# Designing a minibinder against holo-[acyl-carrier-protein] synthase

The target is holo-[acyl-carrier-protein] synthase.

Target sequence: MIIGTGIDLVDIPRFERTMTRTPRLRERLFAESERTLRLPSLAARYAAKEALIKALGGSDGVHWTEIEIASEPSGKPHFVLSGSTATVVEERGIVTLHLTLTHDAGLAAAFVVAEGAPL

Starting binder sequence: SESDKKLLEVFKNPKLIEELLKKLKAGARASKGMSTEAKIQVVKKVFKEFFEKNGLEEYAKNV

Predicted complex (target, then binder):
């Protein structure tokens, strides 16, 4: 069962200008483990978090720093959720979050599928 | 739904995901130098075509 899907696209140069103009956004938007990443990687994570929020149908109870994108040894990205954000996802009946994430040539793209229990 | 099962099969197929990633990167490179809005439309088209090719027309409408 699909609970929701989300796609988000980020223009990396525009994202970089925003982060430079407002340095506190790094701390407000990204988990501690993510904050030292290079700006193109942060743009990709921003797109991933936006795509997740779209898949959830809104941001009520969702906090950006509770959404972490981690990588498996293979390089495959996945979500690690905590706090009230984890509770929201669980209460929606989501069993698995699927994430496709890439960035190249000044764009970042994310595609999220929220899977619930089989019908 | 049958569309939902197809979508999950795509996500569980590493070959199809690699194909999608390859096409997304090609679209990003082809859109280099365009306005932000035009770049977004190029990449949205990549998603739509991927969904249509894989029998996911329902999801193509939502891009």
């Amino acid at each position: 069962m699909i609970i929701g899907t989300g796609i988000d696209l980020v223009d990396i140069p525009r994202f970089e200008r925003t982060m430079t103009r407002t340095p506190r956004l790094r701390e407000r938007l990204f988990a501690e483990s993510e904050r030292t990443l290079r700006l193109p990687s942060l743009a990709a994570r921003y797109a991933a978090k936006e795509a997740l929020i779209k898949a959830l149908g809104g941001s009520d109870g969702v906090h950006w720093t509770e959404i972490e994108i981690a990588s498996e040894p293979s390089g495959k990205p996945h979500f690690v959720l905590s706090g009230s954000t984890a509770t929201v996802v669980e209460e929606r009946g989501i069993v698995t979050l699927h994430l496709t994430l890439t960035h190249d040539a000044g764009l970042a793209a994310a595609f999220v599928v929220a899977e619930g229990a089989p019908l | 739904s049958e569309s939902d099962k197809k979508l999950l099969e795509v996500f569980k197929n590493p070959k199809l995901i690699e194909e999608l990633l390859k096409k997304l990167k090609a679209g990003a490179r082809a859109s280099k130098g365009m306005s932000t809005e035009a770049k977004i439309q190029v990449v949205k088209k990549v998603f739509k075509e991927f969904f249509e090719k894989n029998g996911l027309e329902e999801y193509a409408k939502n891009v």

All structures and binding effects described here are predictions, and none has been measured.

## Binder helices 1 and 3 on the target's strands

What happens when D4L puts a leucine in helix 1 of the starting binder?

The mutation is predicted to be severely damaging, and the starting design remains the running best. Both Asp4 and Leu4 rest against the target's Ile2. Leucine might seem the better partner for a hydrophobic residue, but it finds no new contact, and the contacts leave the loss unexplained.

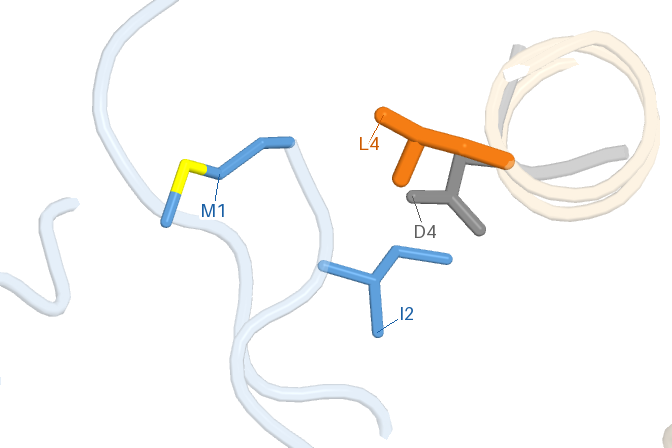
D4L beside the target's Met1 and Ile2, with the old side chain in gray, the new one in orange and target residues in blue. Throughout, dashed lines are the polar contacts of just the one model drawn; the text counts only contacts that most of the models share.

How does the binder respond to I40M in helix 3?

The modelled interaction stays about the same, so Ile40 is kept. Isoleucine touches the target's Leu9, while the longer methionine also reaches Val10, Asp11 and Leu107. The binder's Phe47 gains a contact with the target's Ala109 as well. Touching more residues does not by itself improve the prediction.

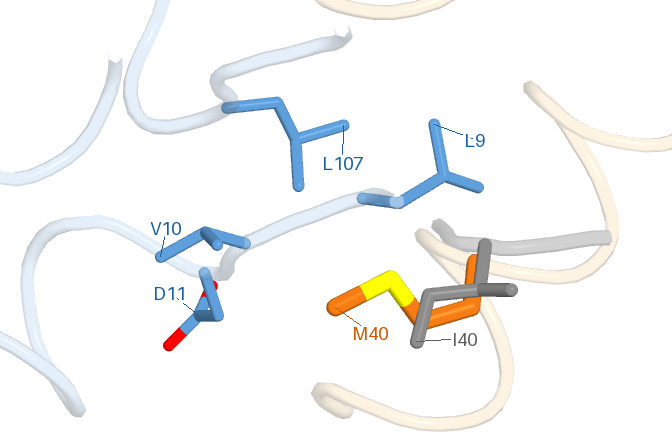
I40M with the target's Leu9, Val10, Asp11 and Leu107.

What does K39V do at the neighbouring binder position?

This variant comes out far behind in the prediction and is dropped. Lys39 forms a salt bridge with the target's Asp11 and lies against its Leu107. Valine keeps only the leucine contact, and the binder's Leu24 also parts from the target's Thr102. Removing a long, positively charged side chain near an acidic residue is the likely cost.

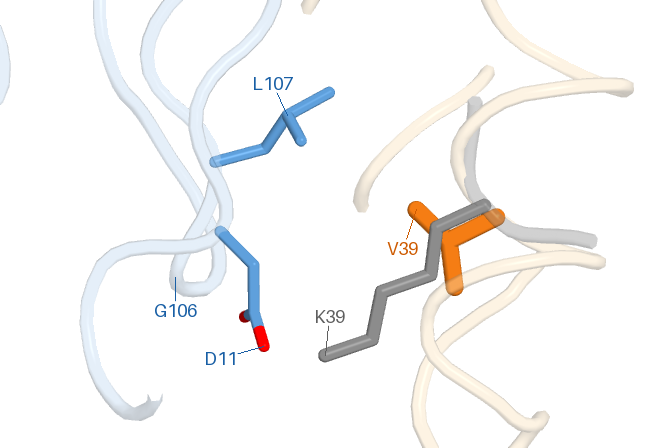
K39V with the target's Asp11, Gly106 and Leu107.

Back in helix 1, what follows from reversing a charge with D4R?

The modelled interaction gets weaker, and Asp4 stays. Arginine still meets the target's Ile2, and the binder's Phe47 even picks up the target's Ala109, so the contacts again offer no explanation. Since leucine and arginine both fall behind, aspartate may contribute through its negative charge, which generally suits the first turn of a helix.

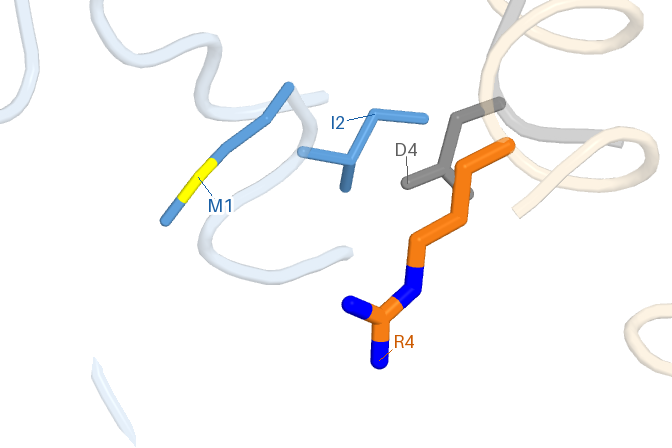
D4R near the target's Met1 and Ile2.

One turn along that helix, how does the shorter side chain of L8V fare?

It is predicted to be tolerated, with no real gain, and is not carried forward. Leu8 touches the target's Ile2 and Glu115, whereas valine reaches only Glu115. This suggests that the hydrophobic contact between binder position 8 and the target's Ile2 contributes little.

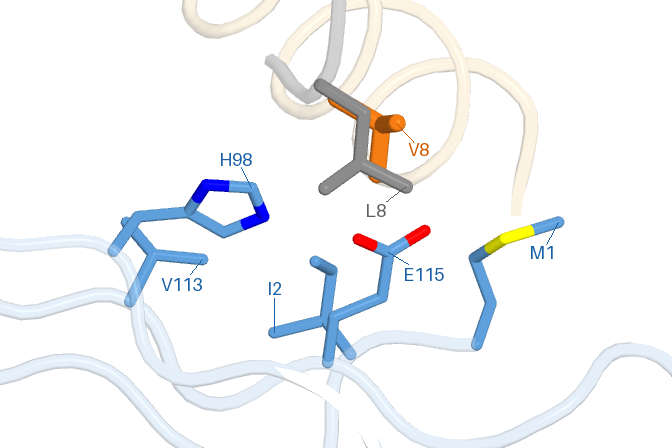
L8V among the target's Met1, Ile2, His98, Val113 and Glu115.

What is the effect of a large aromatic ring in helix 3, through K39W?

The mutation is predicted to weaken binding greatly, so the running best is unchanged. Tryptophan lies against the target's Val10, Asp11 and Leu107, but cannot reproduce lysine's salt bridge to Asp11. A small and a large uncharged residue both do poorly here, which suggests that packing cannot make up for a positive, polar tip.

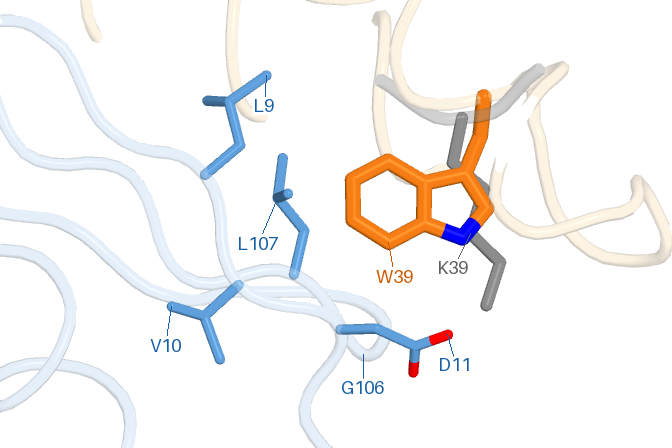
K39W with the target's Leu9, Val10, Asp11, Gly106 and Leu107.

And what about K39R at the same position?

Arginine is predicted to strengthen binding, and this variant becomes the running best. Arg39 keeps the contact with the target's Leu107 and trades the Asp11 salt bridge for a hydrogen bond to the backbone of Ala105, in a target loop. The binder's Thr36 also gains a contact with the target's Arg14. The salt bridge itself is therefore dispensable. The position seems to favor a long, positive side chain with a polar partner, and arginine's reach may make the loop available as that partner.

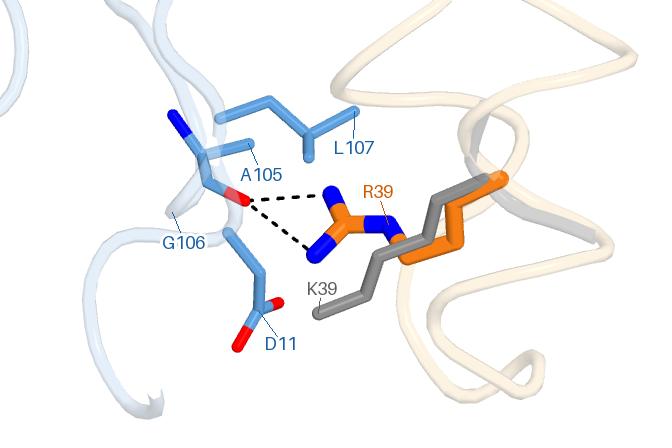
K39R with the target's Asp11, Ala105, Gly106 and Leu107.

## Around the target's Ala105 loop and across the sheet

With Arg39 in place, what comes of R29K+T36S in helices 2 and 3?

The pair comes out behind in the prediction, and neither mutation is kept. Lys29 preserves the salt bridge to the target's Asp104 but loses arginine's packing against Asp104 and Ala105, although the binder's Lys32 now touches that alanine. Ser36 hydrogen-bonds to the target's Asp11 while giving up threonine's contact with the target's Arg14. Reduced packing at either site could be responsible.

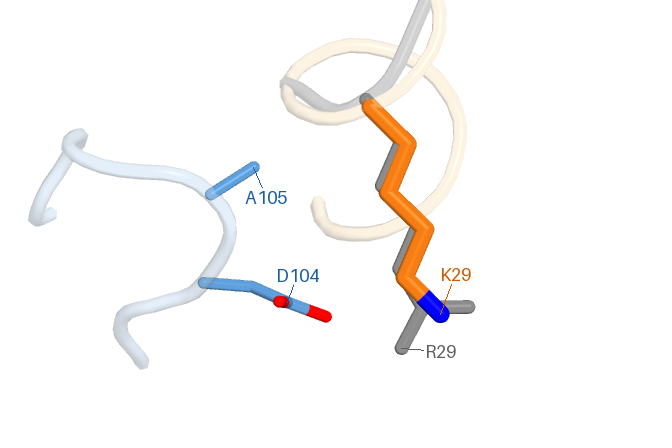
R29K beside the target's Asp104 and Ala105.

What if binder position 29 alone is changed, with R29M?

The modelled interaction gets weaker, so Arg29 stays. Methionine still touches the target's Ala105 but has neither the salt bridge nor the packing with Asp104. A neutral side chain cannot pair with that carboxylate as arginine does, which plausibly accounts for the loss.

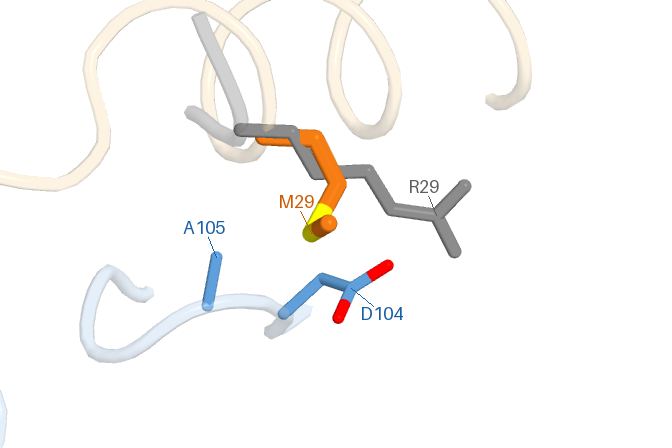
R29M beside the target's Asp104 and Ala105.

How does adding a hydroxyl in helix 1, through F11Y, affect the design?

The variant comes out about level in the prediction and is not adopted. Like phenylalanine, tyrosine sits against the target's His98, Phe111 and Val113. It adds hydrogen bonds to the target backbone at Leu99 and Thr100 and to the Thr100 side chain, while the binder's Arg29 loses touch with the target's Ala105. The new bonds may only repay the cost of taking polar groups out of water.

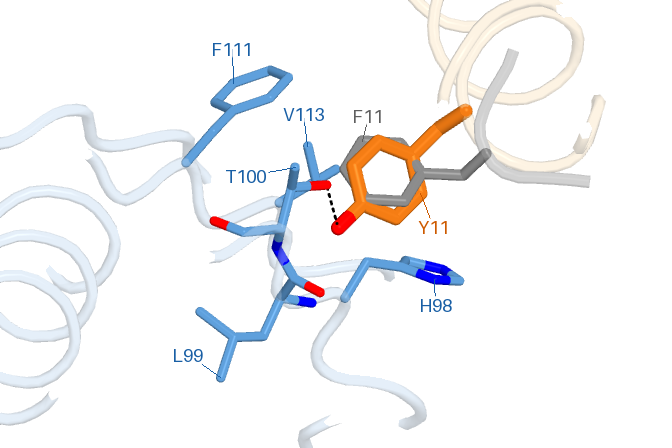
F11Y with the target's His98, Leu99, Thr100, Phe111 and Val113.

What do A28W+T36D do together in helices 2 and 3?

They are predicted to be highly damaging, and both are discarded. Ala28 touches the target's Asp104 and Leu107, whereas Trp28 lies along Ala105, Gly106 and Leu107 and hydrogen-bonds to the Ala105 backbone. Asp36 loses threonine's contact with the target's Arg14 and forms a salt bridge with its Arg17, but also brings a negative charge close to its Asp11.

Elsewhere, the binder's Leu7, Leu24 and Arg29 lose their packing against the target's Phe111, Thr102 and Asp104, respectively. The bulky ring may unseat the binder, the like charges may repel, or both. This variant cannot separate the effects.

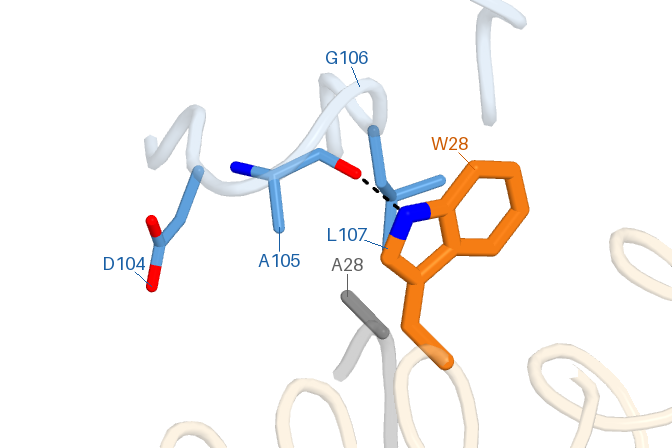
A28W with the target's Asp104, Ala105, Gly106 and Leu107.

Farther along helix 3, what is the result of F51I?

The mutation is predicted to weaken binding, and Phe51 is retained. Its ring spans the target's Ile7 and Phe111, while isoleucine touches only Phe111. Both side chains are hydrophobic, so the difference probably lies in having the size and shape to cover two strands at once.

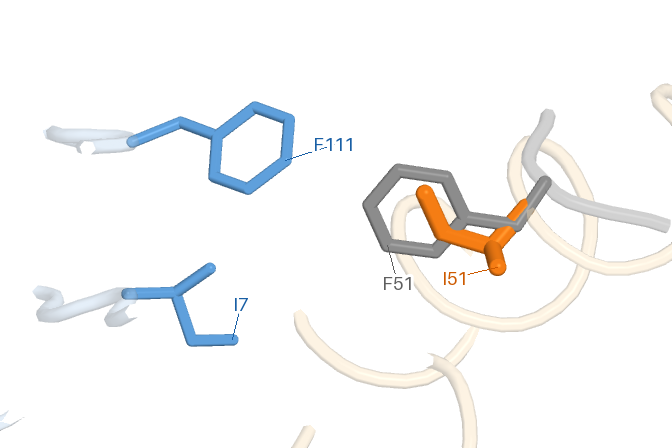
F51I with the target's Ile7 and Phe111.

How does the opposite exchange, I40F, play out earlier in that helix?

It is predicted to be advantageous, and Phe40 joins Arg39 in the running best. Where isoleucine meets only the target's Leu9, the ring also covers Val10, Asp11 and Leu107. The binder's Lys44 gains a contact with the target's Leu9, and its Arg29 loses one with the target's Ala105. Methionine at position 40 reaches the same residues without benefit, so the advantage may come from a flat, rigid ring that gives up less freedom on binding.

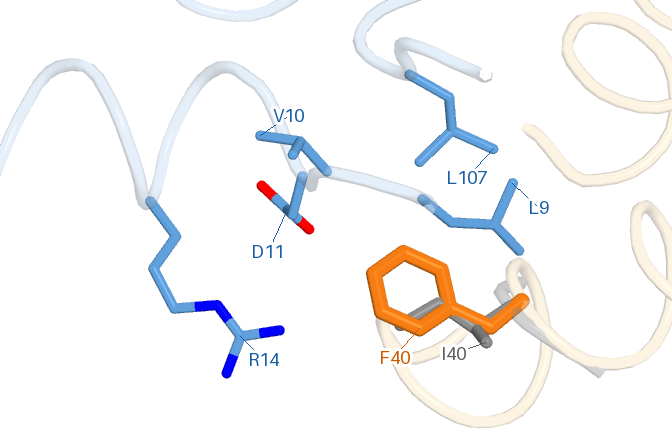
I40F with the target's Leu9, Val10, Asp11, Arg14 and Leu107.

What happens when F11M+A28M places methionines in helices 1 and 2?

The modelled interaction gets stronger, and both mutations enter the running best. Met11 keeps phenylalanine's contacts with the target's His98, Phe111 and Val113. Ala28 touches only the target's Leu107 in the preceding design, whereas Met28 extends over His103, Asp104, Leu107, Ala108 and Ala109. A flexible chain filling unused space is an appealing explanation, but neither mutation is tested alone, so the gain belongs to the pair.

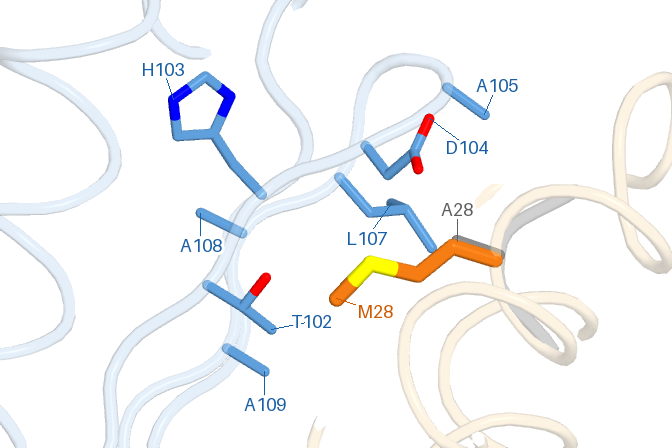
A28M with the target's Thr102, His103, Asp104, Ala105, Leu107, Ala108 and Ala109.

## Near the target's acidic residues Glu115, Asp104 and Asp11

How does K12R+K25I, also in helices 1 and 2, compare with this running best?

The prediction is essentially unchanged, and both lysines stay. Arg12 keeps the salt bridge to the target's Glu115 but loses lysine's contact with its His98. Ile25 rests against the target's Asp104, as Lys25 does. Lys25 forms no salt bridge there, which may be why its charge appears expendable.

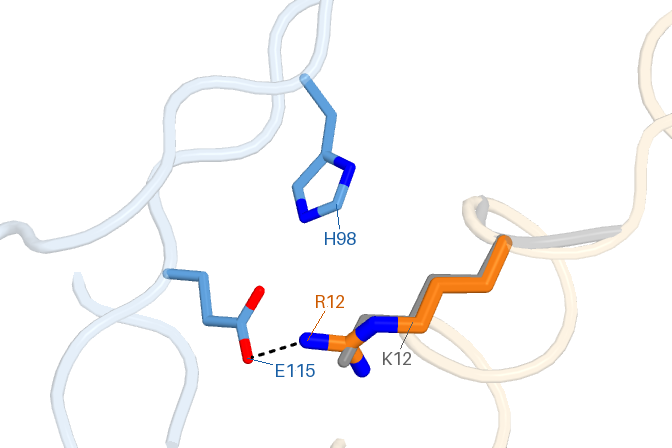
K12R beside the target's His98 and Glu115.

What follows from changing adjacent helix 3 residues with R39V+F40Q?

The combination is predicted to be damaging and is set aside. Val39 still touches the target's Leu107 but cannot make arginine's hydrogen bond to the Ala105 backbone. Gln40 only grazes the target's Leu9 and leaves the rest of the ring's footprint uncovered. The binder's Thr36 also loses its hydrogen bond and packing with the target's Asp11, and Leu7 separates from the target's Phe111. Both mutations may contribute, since one removes a polar anchor and the other a hydrophobic surface.

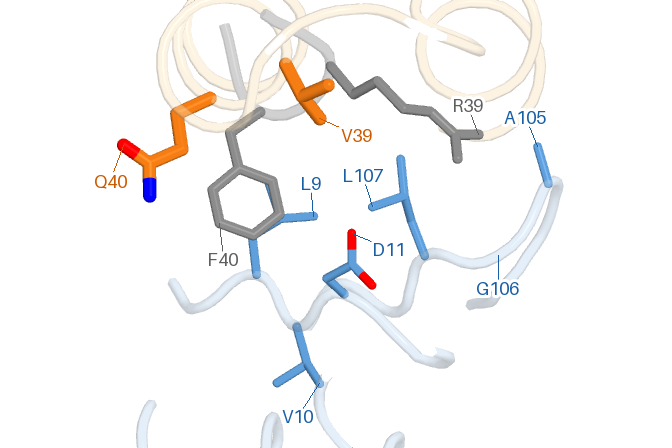
R39V+F40Q with the target's Leu9, Val10, Asp11, Ala105, Gly106 and Leu107.

What does K25M do on its own in helix 2?

It is predicted to be tolerated without improving the design, so Lys25 remains. Methionine keeps the contact with the target's Asp104 and adds its Thr102, while the binder's Val63 loses touch with the target's Ile7. Together with the isoleucine variant, this suggests that position 25 accepts several kinds of side chain.

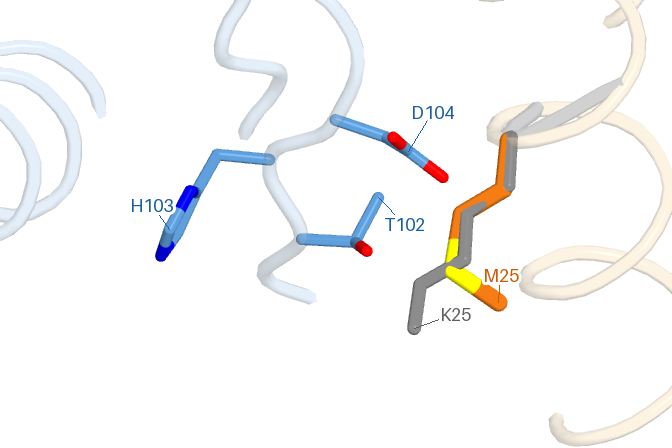
K25M with the target's Thr102, His103 and Asp104.

How does an acidic residue fare in helix 1, with L8E?

The modelled interaction is about as strong as before, and the mutation is not kept. Glutamate retains leucine's contacts with the target's Ile2 and Glu115 and hydrogen-bonds to the backbone of its Met1. It also sits near the like charge of Glu115, and the binder's Leu7 loses contact with the target's Phe111. These effects may cancel, or each may be small.

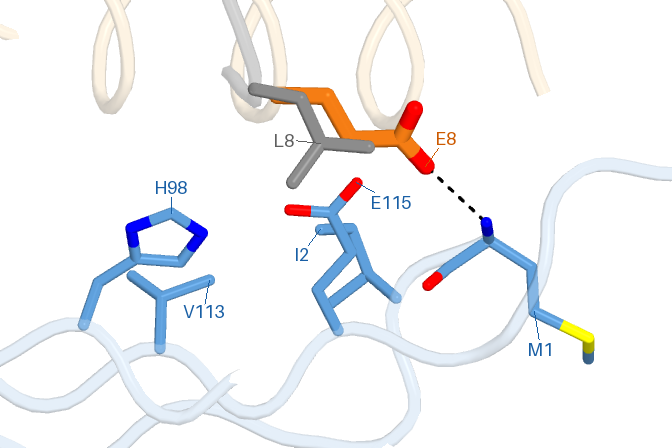
L8E among the target's Met1, Ile2, His98, Val113 and Glu115.

What is the outcome of L8A+T36V in helices 1 and 3?

The variant comes out roughly even in the prediction, leaving the running best in place. Ala8 only brushes leucine's partners on the target, Ile2 and Glu115, and the binder's Leu7 again leaves the target's Phe111. Val36, similar in shape to threonine, still sits against the target's Asp11 and Arg14 but lacks the hydrogen bond to Asp11. Unless the mutations offset each other, neither that bond nor a large residue at position 8 seems necessary.

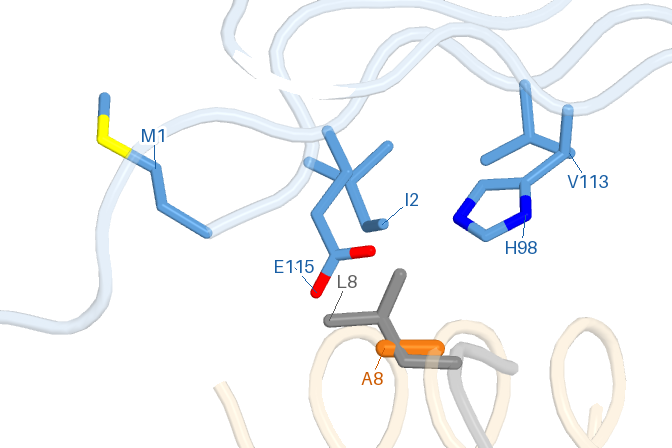
L8A among the target's Met1, Ile2, His98, Val113 and Glu115.

## The whole interface

The best design overall carries F11M+A28M+K39R+I40F. It comes out far ahead of the starting binder in the prediction, and its interface is modelled with confidence.

Final binder sequence: SESDKKLLEVMKNPKLIEELLKKLKAGMRASKGMSTEARFQVVKKVFKEFFEKNGLEEYAKNV

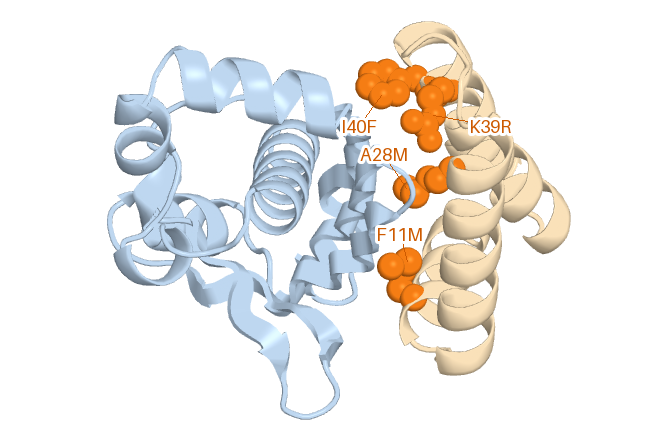
The final complex, with the target in pale blue, the binder in pale orange and the side chains that differ from the start as orange spheres.

The predictions favor a binder that covers the target's strands with well-fitted hydrophobic side chains. Phenylalanine is preferred at binder position 40, over the target's Leu9 and Leu107, and at position 51, across its Ile7 and Phe111. Methionines at binder positions 11 and 28 are favored as a pair, the first on the target's His98, Phe111 and Val113 and the second on the strands flanking its Ala105 loop.

Around this core, the predictions favor arginine at binder position 39, reaching the target's Ala105 backbone, and at position 29, paired with its Asp104. They also favor keeping the binder's Asp4, for reasons the contacts do not reveal. Binder positions 8 and 25 appear permissive, and position 36 seems to accept valine as well as threonine.

The changes to avoid, as modelled, are uncharged residues at binder positions 29 and 39, a smaller side chain at 51, leucine or arginine at 4, and tryptophan at 28 combined with aspartate at 36. Extra contacts or hydrogen bonds alone do not reliably strengthen predicted binding, so each side chain's shape and charge need to suit the patch of target it faces.